Side-chain substitutions in a nanobody against a DUF6950 protein

The target is a DUF6950 domain-containing protein from Sphingomonadaceae: MIARRPDWEVRLSAYLAERFDAIVFEWGASDCALYTADAVLAMTDADIAARFRGKYSTAAGSAKALRKYGAGTLKDTFDTLLPPKPVGYARRGDVVMHDGAVGICIGADALFMRLPEAGPGLERIPRPDWSHAWSVG

The starting nanobody, numbered sequentially along its chain, is: QVQLQESGGGLVQAGGSLRLSCTTSGFLGDISYISWFRQAPGEEREFVGRINLKTGTRRYADSVKGRFTISRDNAKNTFYLQMNSLKTEDTAVYYCAAQDRALAKSYWGQGTQVTVSS

Predicted complex (target, then binder):
């Protein structure tokens, strides 16, 4: 069971602020799953993506990595990494899913990687659009 | 692969209305959004609005909120952008896109020109 650090709020806020306008989508470096796992790392010192790092650099490679090192899909893999919870119970810092991608709950919204053609940064996805949630700590 | 074709662009007076159409073909089952973007000469492409295909939730850029409305006609495989209270700064080529968030991939139409005269 991973636990949040005492200063998790400051660390999460700094992590998100540094990336909000600047993070660039890149499979295997800063895709939706790795961005999300790095936020969890910042809050907890636990790297839930450790076994995936360096294993893929394309969309097809990410699917293969999920089959080889995960539980097949991104959703099923997160089910093994963090405790599931109803989306209505997601709190700031928890992981949420929207249309097969993951991001970080910040309250009424969650921050997700922008799609590549929208340029760098994160975008807000409101709670009604989330399909799944997981507890971080 | 999904394909998209925009239509309905043209010349319209400021304060007027115009409805754009985006006709889709191909499989939409993996598509997260049908989105509208626009691009004026010498500027970067700008998000206008989108509809989530699973939930029906619509989102708009602040610059068009309250004036533009996205709707859908499943029988015709067509999405609409209703543009009301048009301003000269709305002049652009308008594109529809089918976006797959899981794969971080977008499929684009060819665009339709909208020109708003004063």

All structures and binding effects here are predictions from computer-generated interfaces, not measurements.

What happens when the nanobody's CDR3 receives Arg101Ile? The substitution is predicted to impair binding severely. Arg101 lies against target His98, Asp99, Ala101 and Leu115, hydrogen-bonds to the Met113 backbone and forms a salt bridge with Glu123. An isoleucine side chain can make neither polar interaction, which probably explains why the mutant cannot be placed reliably.

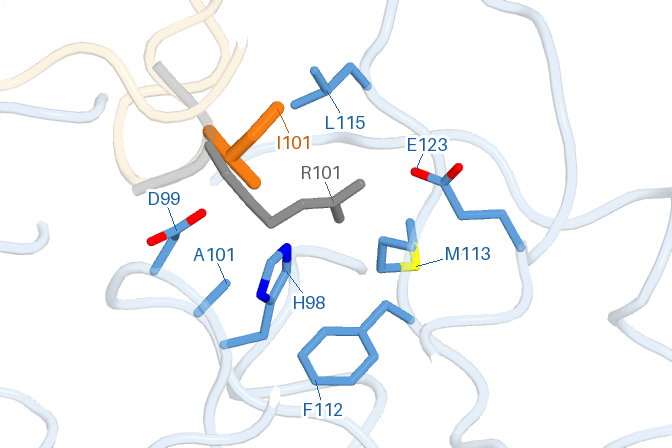
Arg101Ile overlaid on the baseline pose, with the old side chain gray, the new one orange and target residues, including His98, Met113 and Glu123, blue. These views use one predicted model apiece and draw its polar contacts as dashes; only those that persist from model to model count as bonds in the text.

How does Thr57Arg in CDR2 fare? It is expected to enhance affinity, and the mutant becomes the baseline. Threonine only grazes target Asp129, whereas arginine forms a salt bridge with it and rests against target Pro126. Greater reach and a positive charge appear to suit this spot.

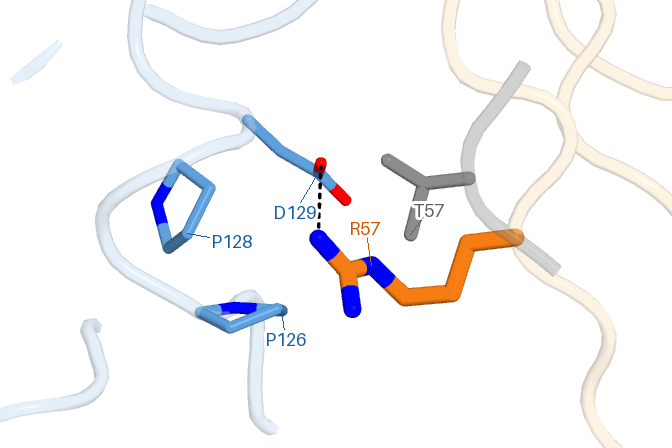
Thr57Arg with target Pro126, Pro128 and Asp129.

What does Gln99Asn do in CDR3? The prediction is that it is very harmful. Glutamine contacts target Leu115, while the asparagine mutant has no dependable bound structure. The amide survives on a side chain one carbon shorter, suggesting that reach matters.

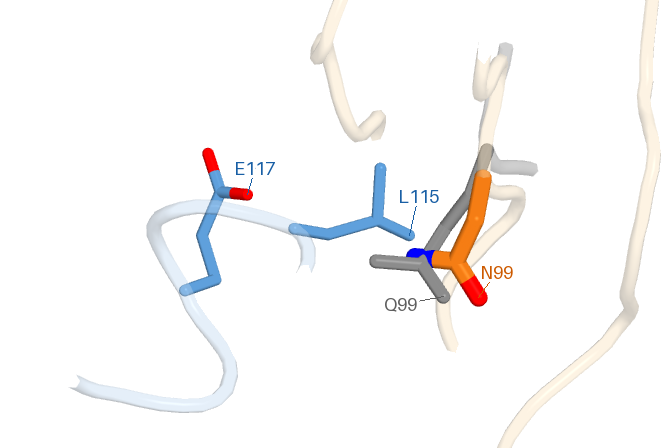
Gln99Asn with target Leu115 and Glu117.

What follows from Leu103Tyr, also in CDR3? Affinity is expected to be sharply reduced. Leucine merely brushes target Trp27, yet with tyrosine the binding arrangement becomes uncertain. That faint contact does not explain so large an effect.

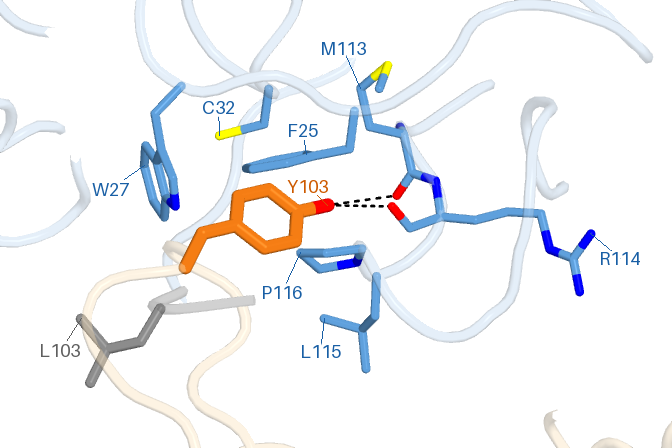
Leu103Tyr with target residues including Phe25, Trp27, Leu115 and Pro116.

How does the design respond to Ser32Asp in CDR1? Binding is predicted to be greatly impaired. Serine sits against target Asp99 and hydrogen-bonds to it, and the mutant yields no trustworthy complex. Aspartate is larger and lacks the donating hydroxyl, and repulsion from Asp99 may add to the cost.

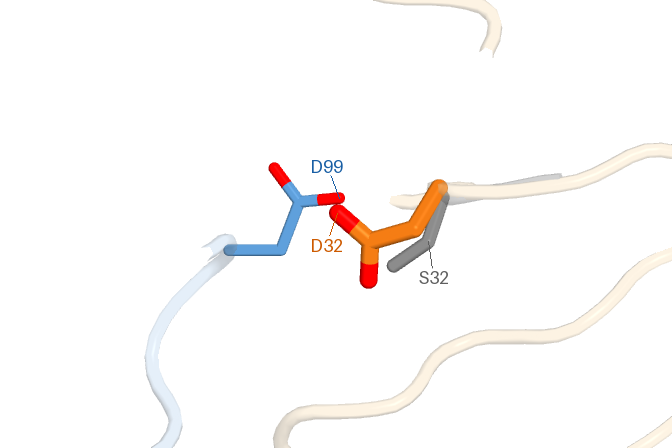
Ser32Asp overlaid on the baseline pose, with target Asp99.

What is the effect of Gln99Met? It is expected to reduce affinity. Methionine keeps glutamine's contact with target Leu115. Elsewhere, binder Arg50 gains a hydrogen bond to the backbone of target Arg124, but binder Arg59 comes close to that residue's positive charge. This repulsion or the missing amide could account for the decline.

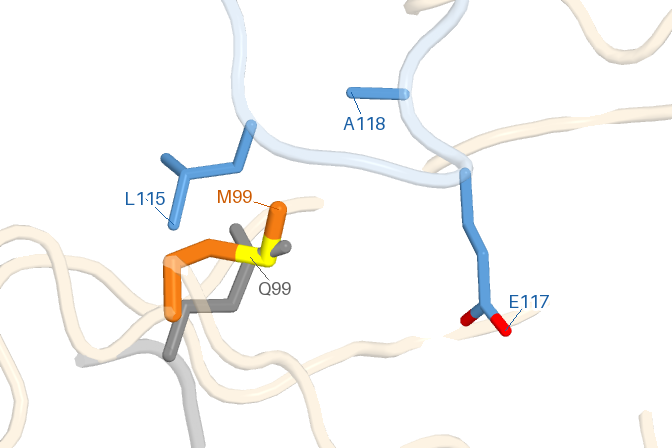
Gln99Met with target Leu115, Glu117 and Ala118.

Where does Ser106Asp in CDR3 stand against the baseline? It is predicted to be highly harmful. Serine hydrogen-bonds to target Glu117. Aspartate would face that carboxylate with another negative charge, a plausible reason why the mutant's placement is unresolved.

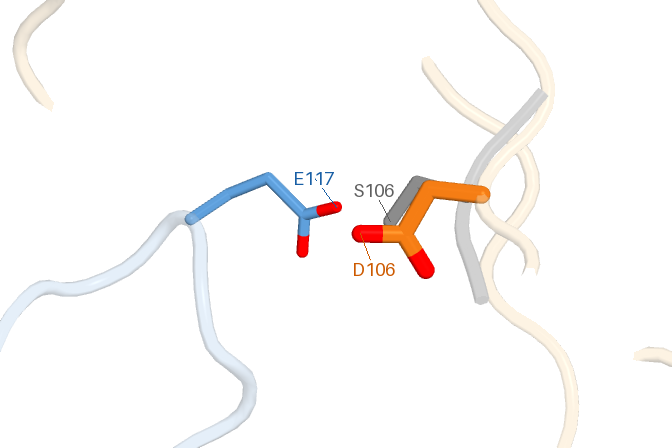
Ser106Asp overlaid on the baseline pose, with target Glu117.

What comes of Asn52Trp in CDR2? This substitution is predicted to improve binding and joins Arg57 in the baseline. Before the change, asparagine only skims target His98 and Asp129. Tryptophan settles against both and hydrogen-bonds to target Asp99, while binder Arg57 gains close contact with Asp129. The ring seems to fill available space while still offering a polar group.

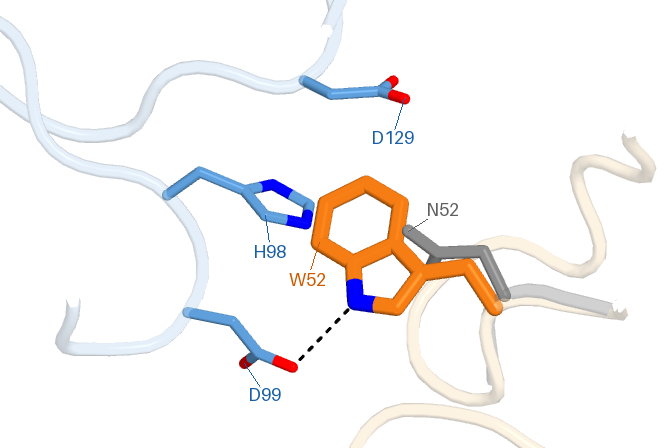
Asn52Trp with target His98, Asp99 and Asp129.

How does Ser32Lys compare? A large reduction in affinity is expected. Serine's hydrogen bond to target Asp99 gives way to a complex that cannot be modelled with confidence. Although lysine complements the acid's charge, it fares poorly just as aspartate does, so size and geometry probably count for more than charge here.

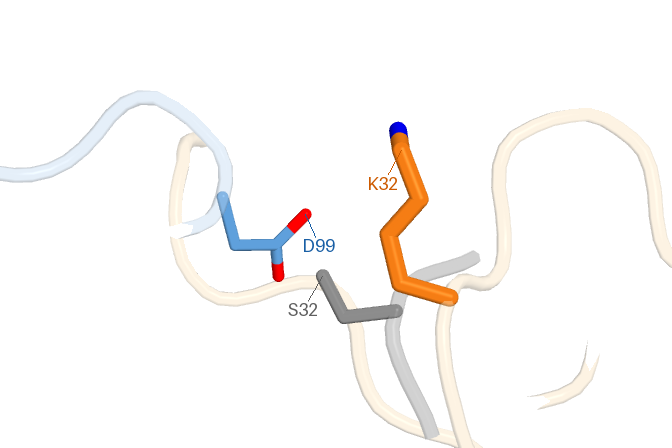
Ser32Lys with target Asp99.

What does Leu103Asp bring? It is predicted to impair binding strongly. Leucine's light touch on target Trp27 again explains little, and no clear binding mode emerges for the mutant. Since tyrosine is also costly, leucine's shape and nonpolar character may support the conformation of CDR3.

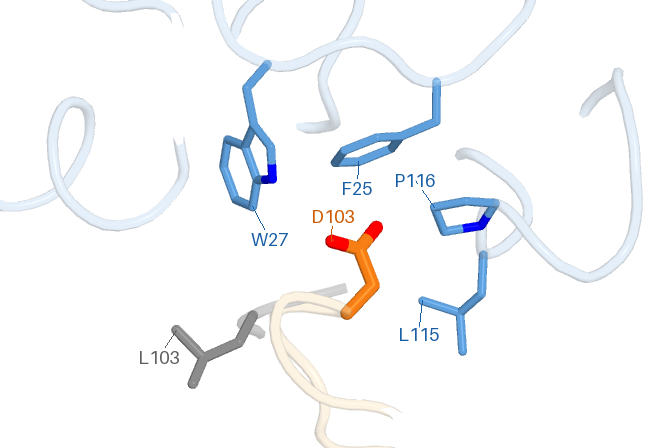
Leu103Asp overlaid on the baseline pose, with target Phe25, Trp27, Leu115 and Pro116.

What happens with Tyr33Arg in CDR1? The change is expected to reduce affinity substantially. Tyrosine hydrogen-bonds to target His98 and leans on target Leu115, whereas arginine's contacts cannot be assigned reliably. A flexible, charged chain is probably a poor replacement for a rigid ring serving both polar and nonpolar partners.

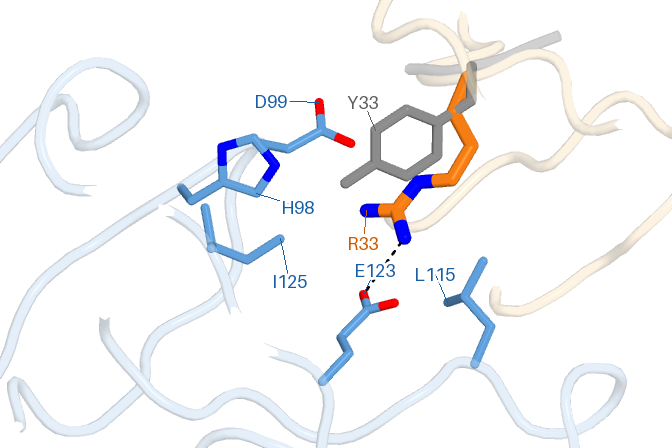
Tyr33Arg with target residues including His98, Leu115 and Glu123.

How does Ser32Asn turn out? It is predicted to be very harmful. Asparagine still touches target Asp99 but loses serine's hydrogen bond. Binder Arg101 gains contact with Asp99, while binder Arg59 loses a salt bridge to target Glu123. Acidic, basic and neutral replacements all fare badly, pointing to a need for serine's compact hydroxyl.

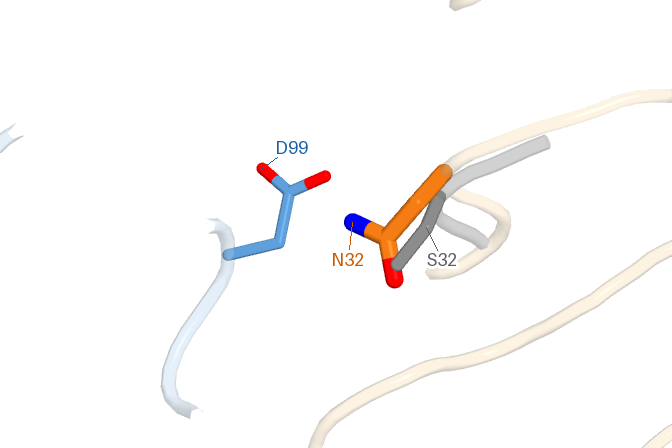
Ser32Asn with target Asp99.

What results from Arg50Asp in CDR2? Binding is predicted to be heavily impaired. Arginine's salt bridge with target Glu123 is replaced by neighbouring negative charges, and binder Ala102 loses contact with target Gly100. Turning attraction into repulsion is the likely cause.

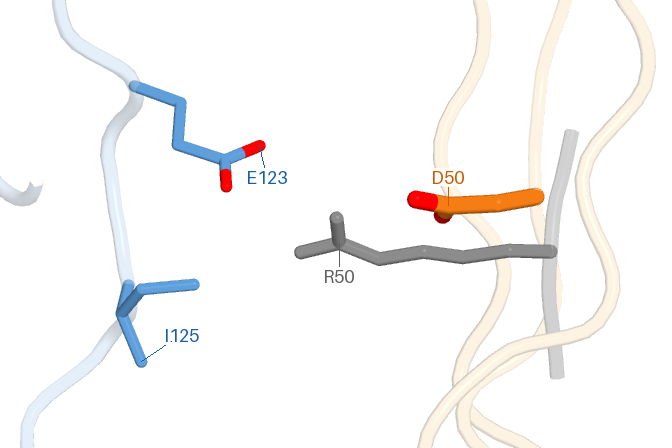
Arg50Asp with target Glu123 and Ile125.

How does Gln99Glu perform? Reduced affinity is expected. Contact with target Leu115 persists, and binder Tyr33 and Arg59 gain contacts with target His98 and Pro126, respectively. However, Arg59 loses its salt bridge to target Glu123, and binder Ser106 its hydrogen bond to target Glu117. Glutamate and methionine cost less than asparagine, suggesting that length matters most and a neutral amide adds to the fit.

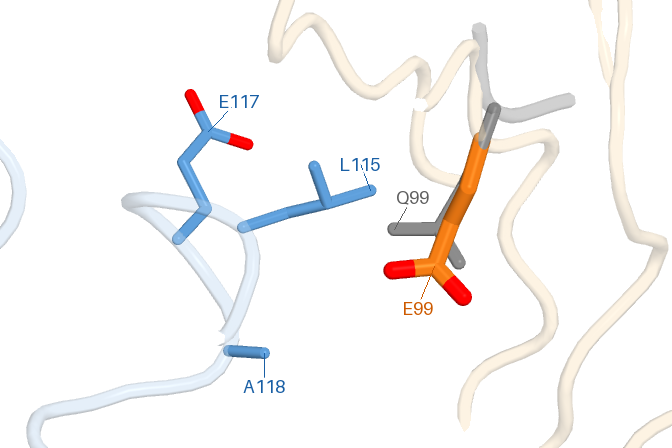
Gln99Glu with target Leu115, Glu117 and Ala118.

What is the consequence of Tyr33Thr? It is predicted to impair binding greatly, leaving no convincing bound arrangement. Threonine has a hydroxyl but is probably too short to reproduce tyrosine's hydrogen bond to target His98 and contact with Leu115. Together with the arginine mutant, this suggests that the ring itself matters.

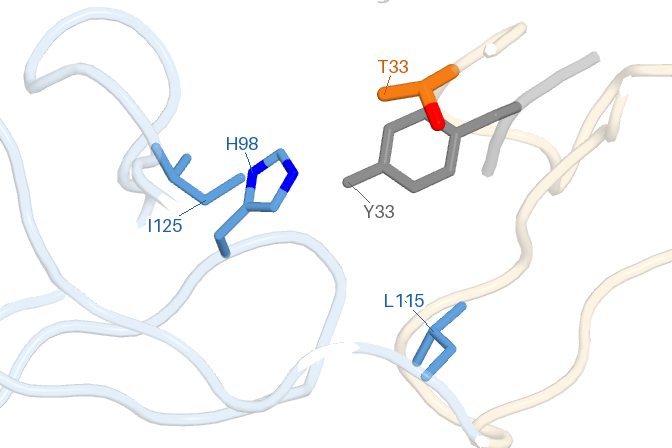
Tyr33Thr with target His98, Leu115 and Ile125.

What does Trp52Tyr do? It is predicted to be helpful and is carried forward. Tyrosine preserves tryptophan's contacts with target His98 and Asp129 and the hydrogen bond to Asp99, and now also nestles against Asp99. Binder Arg57 gains contact with target Pro126. The smaller ring may fit this polar surface more closely.

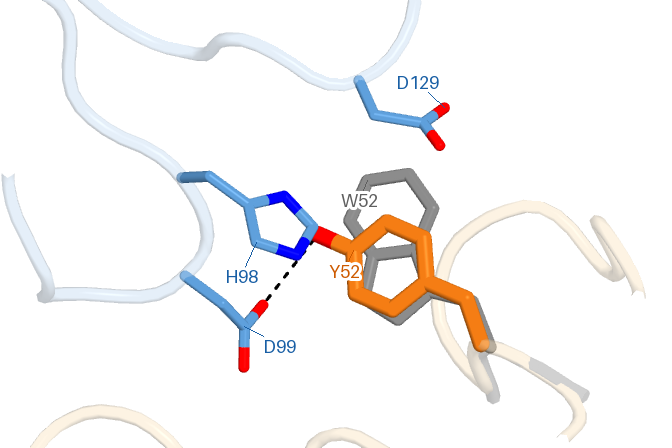
Trp52Tyr with target His98, Asp99 and Asp129.

The best design overall carries Asn52Tyr + Thr57Arg, which together are predicted to improve binding greatly over the start. Its sequence is: QVQLQESGGGLVQAGGSLRLSCTTSGFLGDISYISWFRQAPGEEREFVGRIYLKTGRRRYADSVKGRFTISRDNAKNTFYLQMNSLKTEDTAVYYCAAQDRALAKSYWGQGTQVTVSS

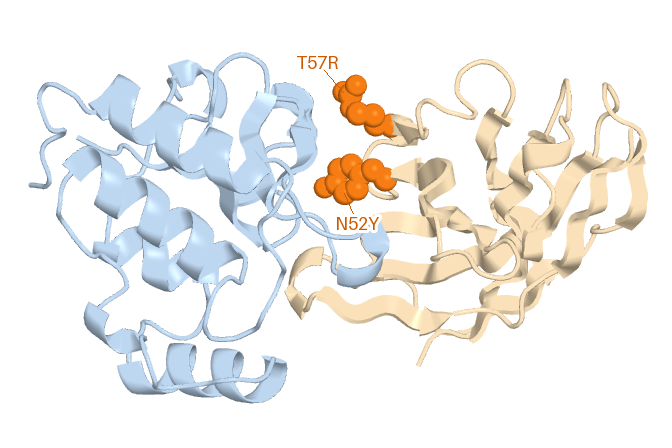
The whole final complex, with the target pale blue, the binder pale orange and the side chains from Asn52Tyr + Thr57Arg as orange spheres.

The predictions favor a binder that meets this target's acidic residues with positive charges and well-placed hydrogen bond donors. Binder Arg50 and Arg101 pair with target Glu123, and binder Arg57 with target Asp129. Binder Lys54 pairs with target Asp99, although no mutant tests it. Serines at binder positions 32 and 106 suit target Asp99 and Glu117, respectively.

They also favor aromatic rings with polar groups near target His98: tyrosine at binder position 33, and tyrosine ahead of tryptophan at 52. In CDR3, glutamine is preferred at 99, against target Leu115, and leucine at 103 despite its sparse contacts. On the binder, the changes to avoid are acidic side chains at 32, 50, 99, 103 or 106, larger residues at 32 whatever their charge, shortening at 99, tyrosine at 103, and loss of the ring at 33 or the arginine at 101.